Antibody mutations at an acylphosphatase interface

The target is acylphosphatase: MGSRQLYNCDFEVFGKVQGVFFRKYTQKKAKELGIHGWIMNTPEGTVKGQMEGTQTELNEMKTWLTHKGSPKSQIDKAFFGDMRPMEMYSHKSFAINK

The starting antibody Fv, with heavy (HC) and light (LC) chains each numbered sequentially: VH: QVQLQESGPGLVKPSETLSLTCTVSGFSVSSHNWHWVRQAPGKGLEWLGVIKRRGSTNYNTPFTSRLTISVDTSKNQFSLKLSSVTAADTAVYYCAREHDFTLDHWGQGTLVTVSS VL: EIVLTQSPDFQSVTPKEKVTITCRASQSIDYDLHWYQQKPDQSPKLLIKHADTLESGIPSRFSGSGSGTDFTLTINSLEAEDAATYYCQQEDSDLLTFGQGTKLEIK

In silico complex, binder last:
Amino acid sequence: MGSRQLYNCDFEVFGKVQGVFFRKYTQKKAKELGIHGWIMNTPEGTVKGQMEGTQTELNEMKTWLTHKGSPKSQIDKAFFGDMRPMEMYSHKSFAINK
Amino acid sequence: QVQLQESGPGLVKPSETLSLTCTVSGFSVSSHNWHWVRQAPGKGLEWLGVIKRRGSTNYNTPFTSRLTISVDTSKNQFSLKLSSVTAADTAVYYCAREHDFTLDHWGQGTLVTVSS
Amino acid sequence: EIVLTQSPDFQSVTPKEKVTITCRASQSIDYDLHWYQQKPDQSPKLLIKHADTLESGIPSRFSGSGSGTDFTLTINSLEAEDAATYYCQQEDSDLLTFGQGTKLEIK
Repeated sequence: MGSRQLYNCDFEVFGKVQGVFFRKYTQKKAKELGIHGWIMNTPEGTVKGQMEGTQTELNEMKTWLTHKGSPKSQIDKAFFGDMRPMEMYSHKSFAINK
Repeated sequence: QVQLQESGPGLVKPSETLSLTCTVSGFSVSSHNWHWVRQAPGKGLEWLGVIKRRGSTNYNTPFTSRLTISVDTSKNQFSLKLSSVTAADTAVYYCAREHDFTLDHWGQGTLVTVSS
Repeated sequence: EIVLTQSPDFQSVTPKEKVTITCRASQSIDYDLHWYQQKPDQSPKLLIKHADTLESGIPSRFSGSGSGTDFTLTINSLEAEDAATYYCQQEDSDLLTFGQGTKLEIK
């Protein structure tokens, strides 16, 4: 009964997060953790996206998105939506959207 | 606190398989990505491959057909097997830990000589 | 494959002087460039990460700069113990490559 329960979670990160390779480093971290989804810059100067993984994987990513980010970023705050269960990945990898 | 130690035979015959083990202390082998790097005598560093915390591997292109990197969580070790060795595989072999996308801890290295 | 080319291959240096080593990537690697020091008969040691961030315990005379394709390691006041081979390394796209190395010797 060791089922691997996947979840879907939206996020948005505020601060100096554009022009600092934030999307690239988020993609690198997602690949390390096995997280699928996407990230993009917003016109408001934030980054937003959606991530898919186990609870443990997403909790690690939430910590990284809140406290670490890319080397040159300055994270003011991060918001996370509800953890919504899902049966299988809906994205094949973790993509950078324009 | 993190310590890595390579072990294995120092002499391997041509055409046979080079087999090394890295014993990890101070951290669980399941918590990081782990790399093998080698250095032929008098030469530079050559990256061989990585085993990721999820269990997937990436190998440097010249080694994709000969290299296997694996993990043994019960012994807190990861290992390298390089098949069909030649004299060109004589080198000091290092294991290394990846943290924050860098190789922040390295083993002492072990010399492996490929010779009859 | 991303190729890293260091300059110079070898440099004979005088203590107390400023030393500059360069690393050029064959394509942009953003800040994914790291520097390692390897003293004779020792394992490599991480020196600078993400182009310009000093690793804990590394003397402040070391600094790094650059982004994209052109990177520099600087030793502002060389000490005798800095005689070593220096390697740049990139980790973009899950494949790592090292530069060929720059050997520093004391005059």

All structures and binding outcomes here are predicted by modelling, not measured.

1. The first step is HC R53E + LC D94S. HC R53 rests against target L33 and forms a salt bridge with target E60, while LC D94 pairs with target K31. On this prediction, the mutations would make binding far weaker, so the start remains the working design. The variant cannot be placed reliably, but removing both charge pairs is a plausible cause.

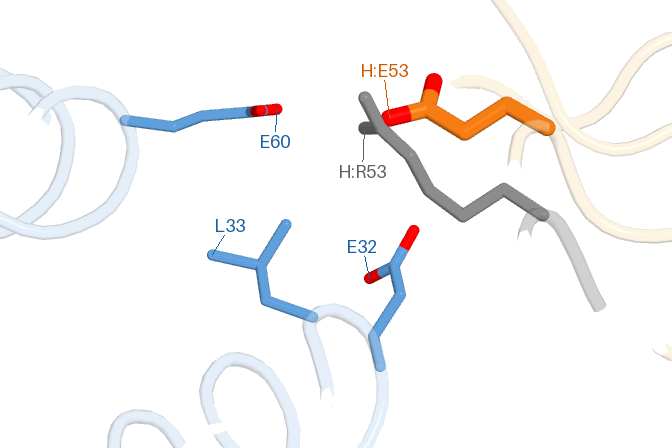
HC R53E, with the old side chain gray, the new one orange, and target E32, L33 and E60 blue. Dashes in these pictures mark polar contacts in a single prediction; the text follows the consensus of the predictions, so the two can differ.

2. In HC E98R + LC D92E, the original HC E98 sits near target E32, another acid, and LC D92 pairs with target K24. The combination is predicted to improve binding and becomes the working design. HC R98 only grazes target E32 and LC E92 has no steady partner, but HC D100 gains a salt bridge to target K29. Relieved repulsion may contribute, though neither mutation is tested alone.

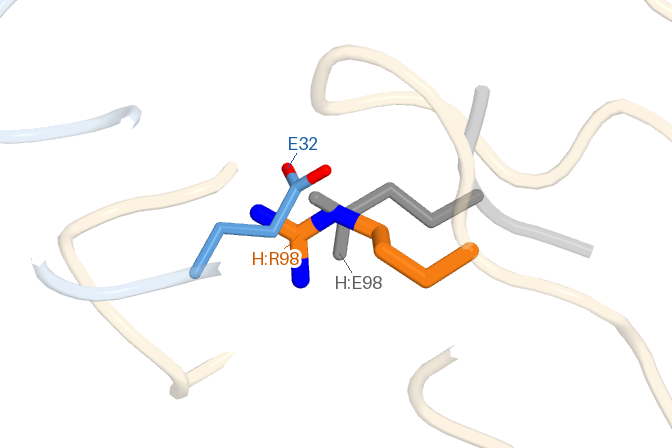
HC E98R with target E32.

3. HC F101V + LC Y31F changes two aromatics. HC F101 lies against target Y25, K28, K29 and W64, and LC Y31 against target F21 and K72. According to the prediction, this variant binds far worse than the working design. No dependable structure emerges; valine may be too small for the phenylalanine's space, but the lost tyrosine hydroxyl could also matter.

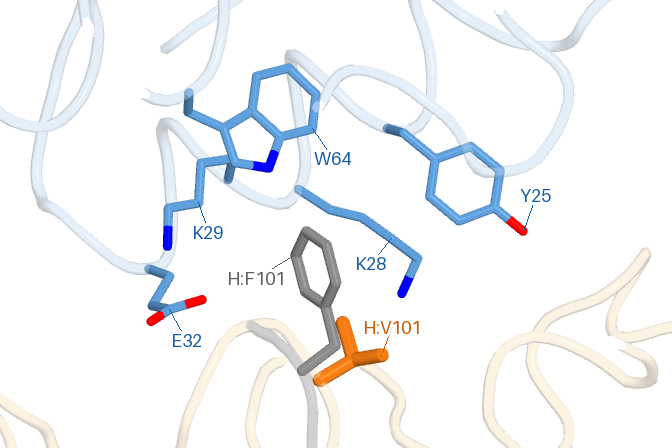
HC F101V with target Y25, K28, K29 and W64.

4. HC F101N alone replaces the ring lying across that same helical patch. Binding is predicted to weaken. Asparagine keeps a backbone hydrogen bond to target E32 but packs only against target K28, suggesting that the site needs a broad nonpolar surface.

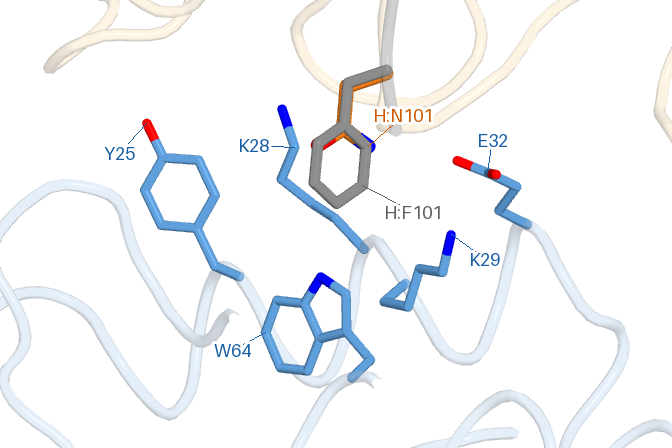
HC F101N with target Y25, K28, K29 and W64.

5. HC D100F + LC E91D alters two acids: HC D100 pairs with target K29 and K68, and LC E91 with target K28. Together they are expected to impair binding. HC F100 leans on target W64 and K68, while LC D91 keeps its salt bridge and adds a backbone hydrogen bond to target K28. The ring's packing may not repay the lost charge pairs.

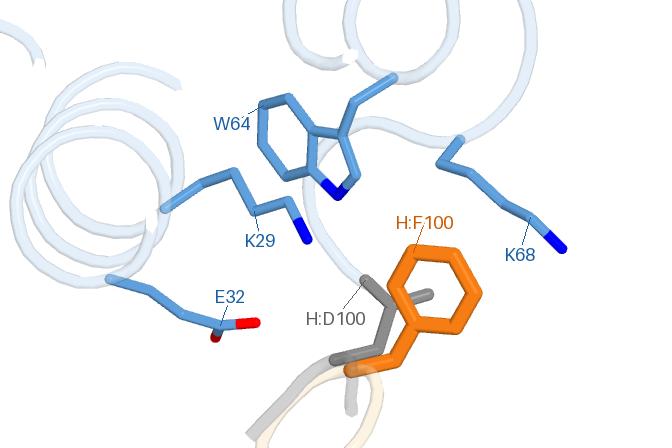
HC D100F with target K29, W64 and K68.

6. Next is HC R54Q + LC Y31V. HC R54 touches target R4 and hydrogen-bonds to target G34 and Y89; LC Y31 covers target F21 and K72. The variant is predicted to bind worse than the working design. HC Q54 merely skims the surface, and LC V31 meets target Y25 instead. Both replacements may lack the necessary reach.

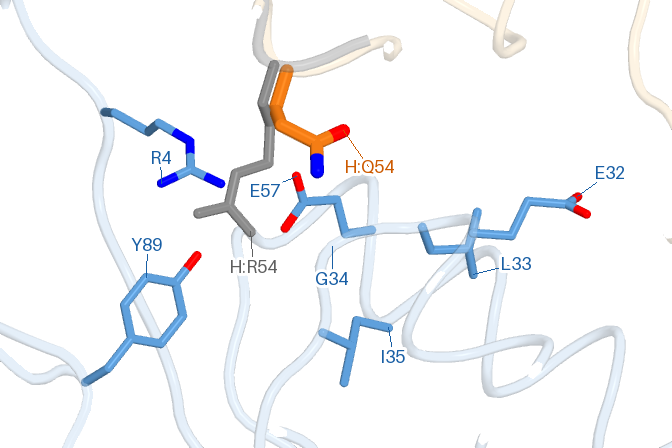
HC R54Q with target R4, G34, E57 and Y89.

7. HC R53S + HC D100E changes the arginine contacting target L33 and E60, and the aspartate bridging target K29 and K68. On this prediction, binding would be weaker. HC S53 makes no lasting contact, HC E100 pairs only with target K29, and HC F101 loses target W64. The missing salt bridges are a likely cost.

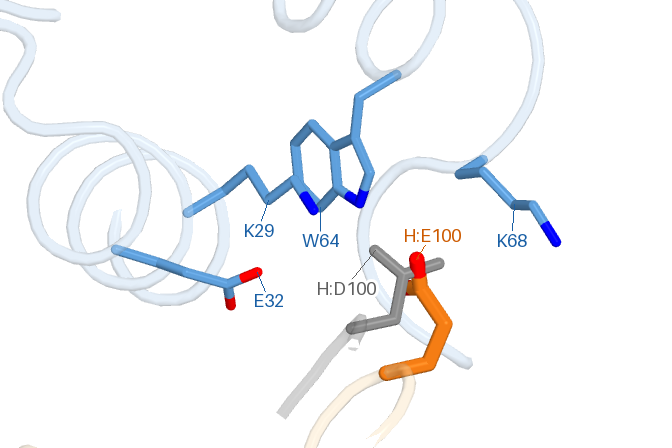
HC D100E with target K29, W64 and K68.

8. LC D30I replaces a CDR-L1 acid paired with target K24. It is expected to improve binding and joins the working design. Isoleucine settles against target F21 and LC Y31 gains target P71, although LC D32 also loses its bridge to target K24. Nonpolar contact with these loop residues appears to outweigh the lost charge pairs.

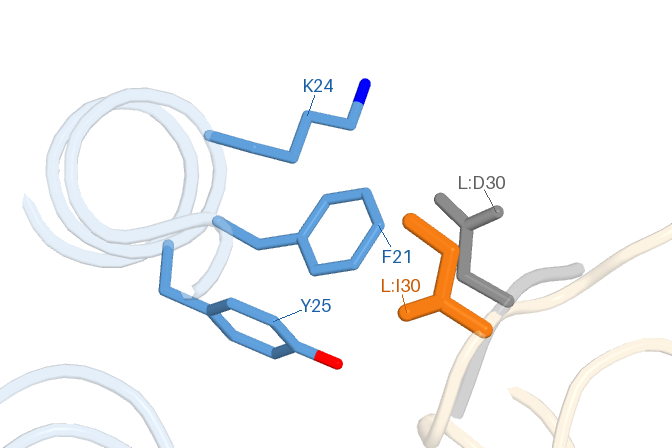
LC D30I with target F21, K24 and Y25.

9. LC I30D + LC Y31D replaces the isoleucine on target F21 and the tyrosine spanning target F21, Y25, P71 and K72. According to the prediction, the variant binds about as well as the working design, which stays unchanged. Both aspartates touch target F21 and pair with target K24, and LC D31 hydrogen-bonds to target Y25. These polar contacts may compensate for the missing ring.

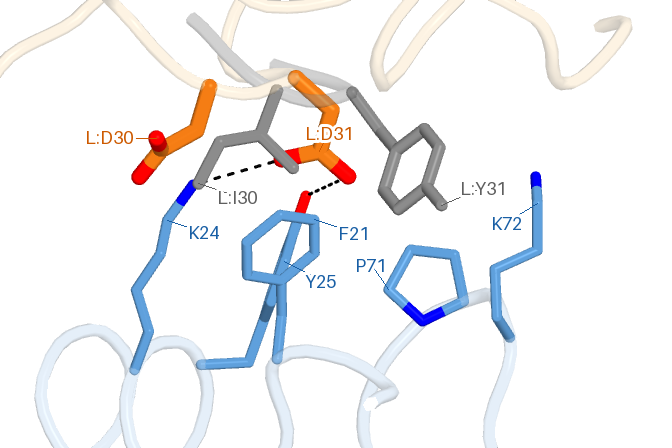
LC I30D + LC Y31D with target F21, K24, Y25, P71 and K72.

10. In HC R53L + LC S93T, the arginine pairs with target E60 and the serine brushes target K31. The mutations are expected to weaken binding. HC L53 contacts target L33 and LC T93 contacts target K31, but this packing apparently cannot replace the bridge to target E60. HC D100 also loses its bridge to target K29.

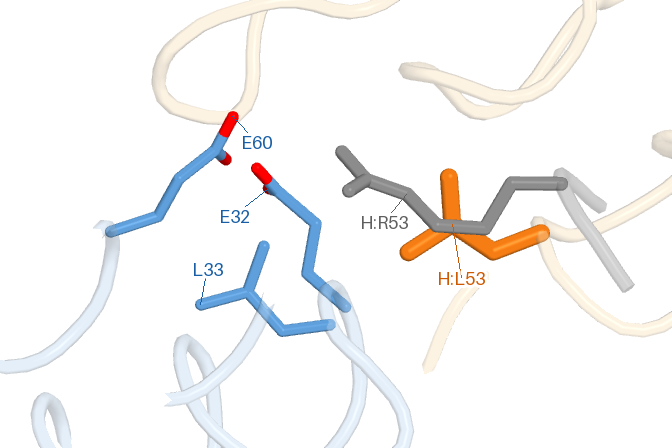
HC R53L with target E32, L33 and E60.

11. LC Y31R exchanges the ring among target F21, Y25, P71 and K72 for a positive side chain. It is predicted to impair binding. Arginine retains only target K72, itself positive, so lost packing and repulsion are both likely contributors.

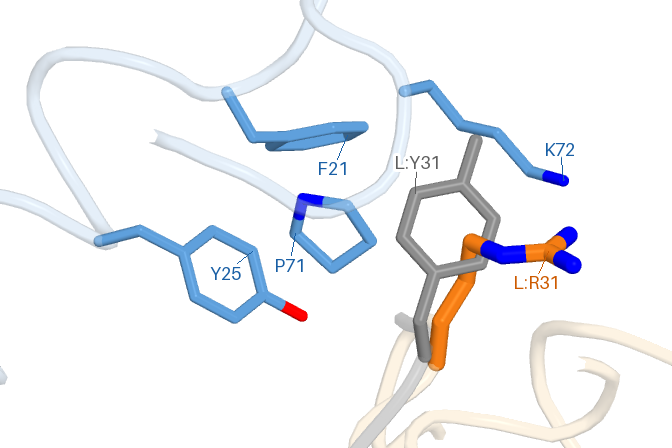
LC Y31R with target F21, Y25, P71 and K72.

12. HC D100Q + LC I30L changes the acid between target K29 and K68, and the isoleucine on target F21. Predicted binding is worse than for the working design. LC L30 touches target F21 and K24, whereas HC Q100 scarcely reaches its former partners. Losing the charge seems the likelier cause, though it is not isolated.

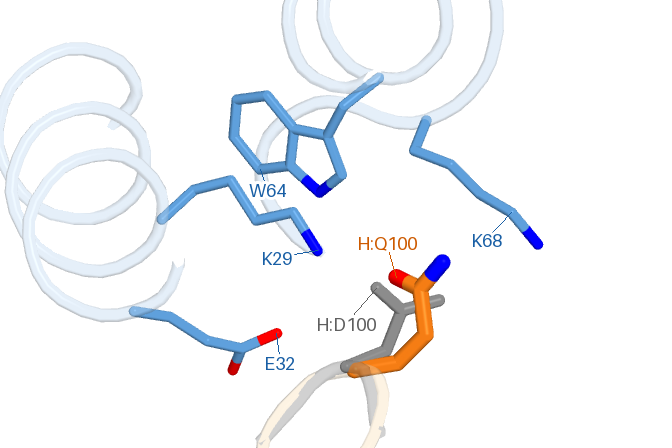
HC D100Q with target K29, E32 and K68.

13. LC E91D, now alone, shortens the CDR-L3 acid paired with target K28. On this prediction, it would strengthen binding, and it is carried forward. Aspartate keeps the bridge and adds a backbone hydrogen bond to target K28, while LC E92 gains a bridge to target K24. The shorter acid may seat the loop better, which points to HC D100F as the liability in step 5.

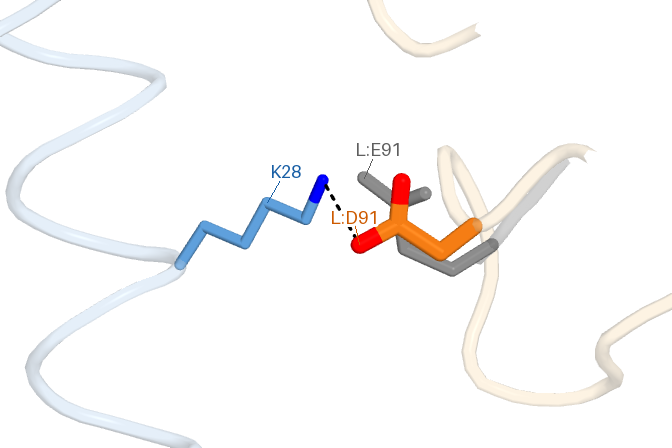
LC E91D with target K28.

14. HC F101I + LC D91G replaces the ring on target K28, K29, E32 and W64, and the acid holding target K28. The pair is expected to impair binding severely. HC I101 packs only against target K28, and LC G91 has no stable contact. LC E92 picks up target K28, apparently too little to offset these losses.

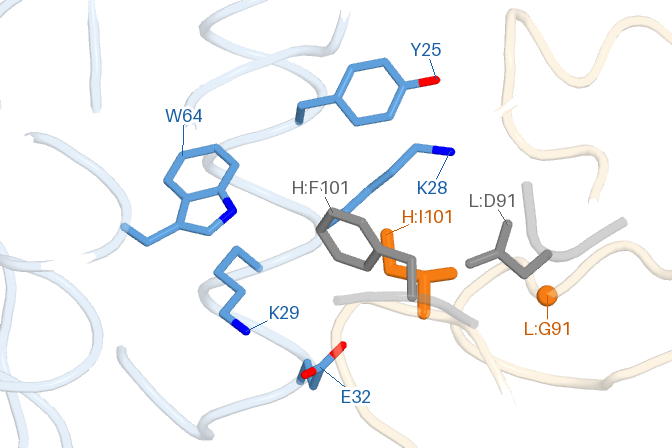
HC F101I + LC D91G with target K28, K29, E32 and W64.

15. LC Y31D replaces the tyrosine on target F21, Y25, P71 and K72, this time beside LC I30. According to the prediction, the variant binds far worse than the working design. Aspartate contacts only target Y25. Unlike in step 9, it forms no bridge to target K24, which may leave the lost packing uncompensated.

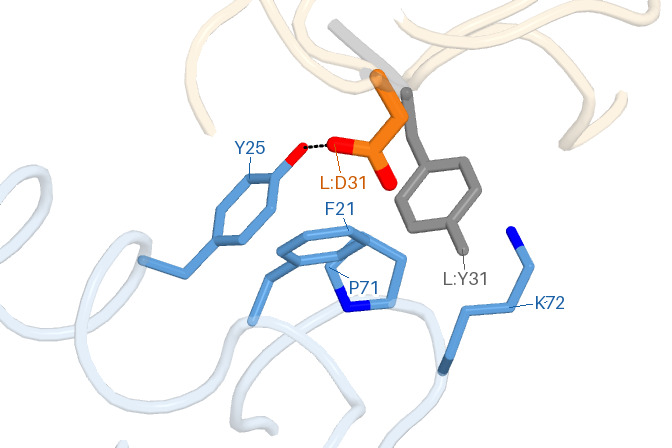
LC Y31D with target F21, Y25, P71 and K72.

16. LC Y31D + LC D91Y changes that same tyrosine along with the acid paired with target K28. Binding is computed to be weaker. LC Y91 rests on target K28 without a salt bridge, both new residues hydrogen-bond to target Y25, and LC D31 pairs with target K24. These additions may explain the milder loss than in step 15.

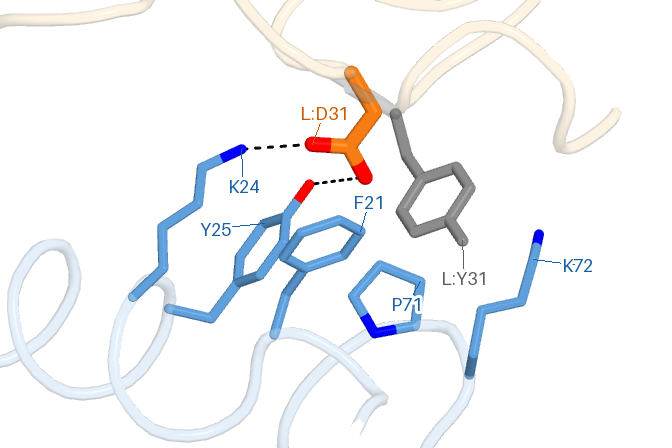
LC Y31D with target F21, K24, Y25, P71 and K72.

17. In HC R98Q + LC T53E, the arginine sits near the like charge of target K28, and the threonine has no regular partner. The combination is predicted to improve binding and is kept. HC Q98 hydrogen-bonds to target E32, and LC E53 forms a salt bridge with target K68. Either reduced repulsion or the new bonds could be responsible.

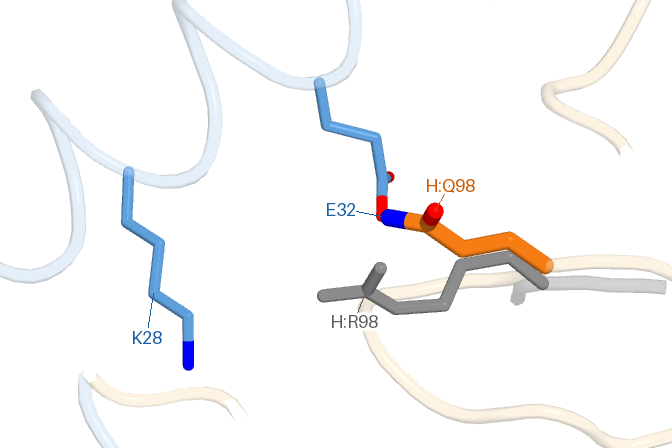
HC R98Q with target K28 and E32.

The best design overall carries HC E98Q + LC D30I + LC T53E + LC E91D + LC D92E and is predicted to bind far better than the start: VH: QVQLQESGPGLVKPSETLSLTCTVSGFSVSSHNWHWVRQAPGKGLEWLGVIKRRGSTNYNTPFTSRLTISVDTSKNQFSLKLSSVTAADTAVYYCARQHDFTLDHWGQGTLVTVSS VL: EIVLTQSPDFQSVTPKEKVTITCRASQSIIYDLHWYQQKPDQSPKLLIKHADELESGIPSRFSGSGSGTDFTLTINSLEAEDAATYYCQQDESDLLTFGQGTKLEIK

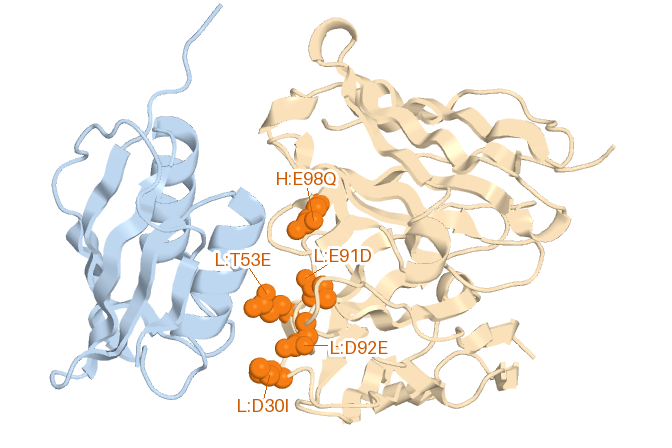
The final complex, with the target pale blue, the binder pale orange and side chains that differ from the start as orange spheres.

The predictions favor acids facing this target's lysines: LC D32, LC D91 and LC E92 around target K24 and K28, HC D100 and LC E53 around target K29 and K68, and LC D52 at target K72. Length matters too, with aspartate preferred to glutamate at LC 91. HC R53 supplies the opposite charge for target E60, HC R54 reaches target E57, and neutral glutamine appears to suit HC 98, between target K28 and E32.

They also favor aromatic packing from HC F101 against target K28, K29 and W64, and from LC Y31 against target F21, Y25, P71 and K72, with nonpolar LC I30 alongside. Acids at both LC 30 and LC 31 are a roughly equal alternative in the one background tried. The predictions discourage shrinking HC F101, replacing LC Y31 alone with a charged residue, and giving up the salt bridges of HC R53, HC D100 or LC D91.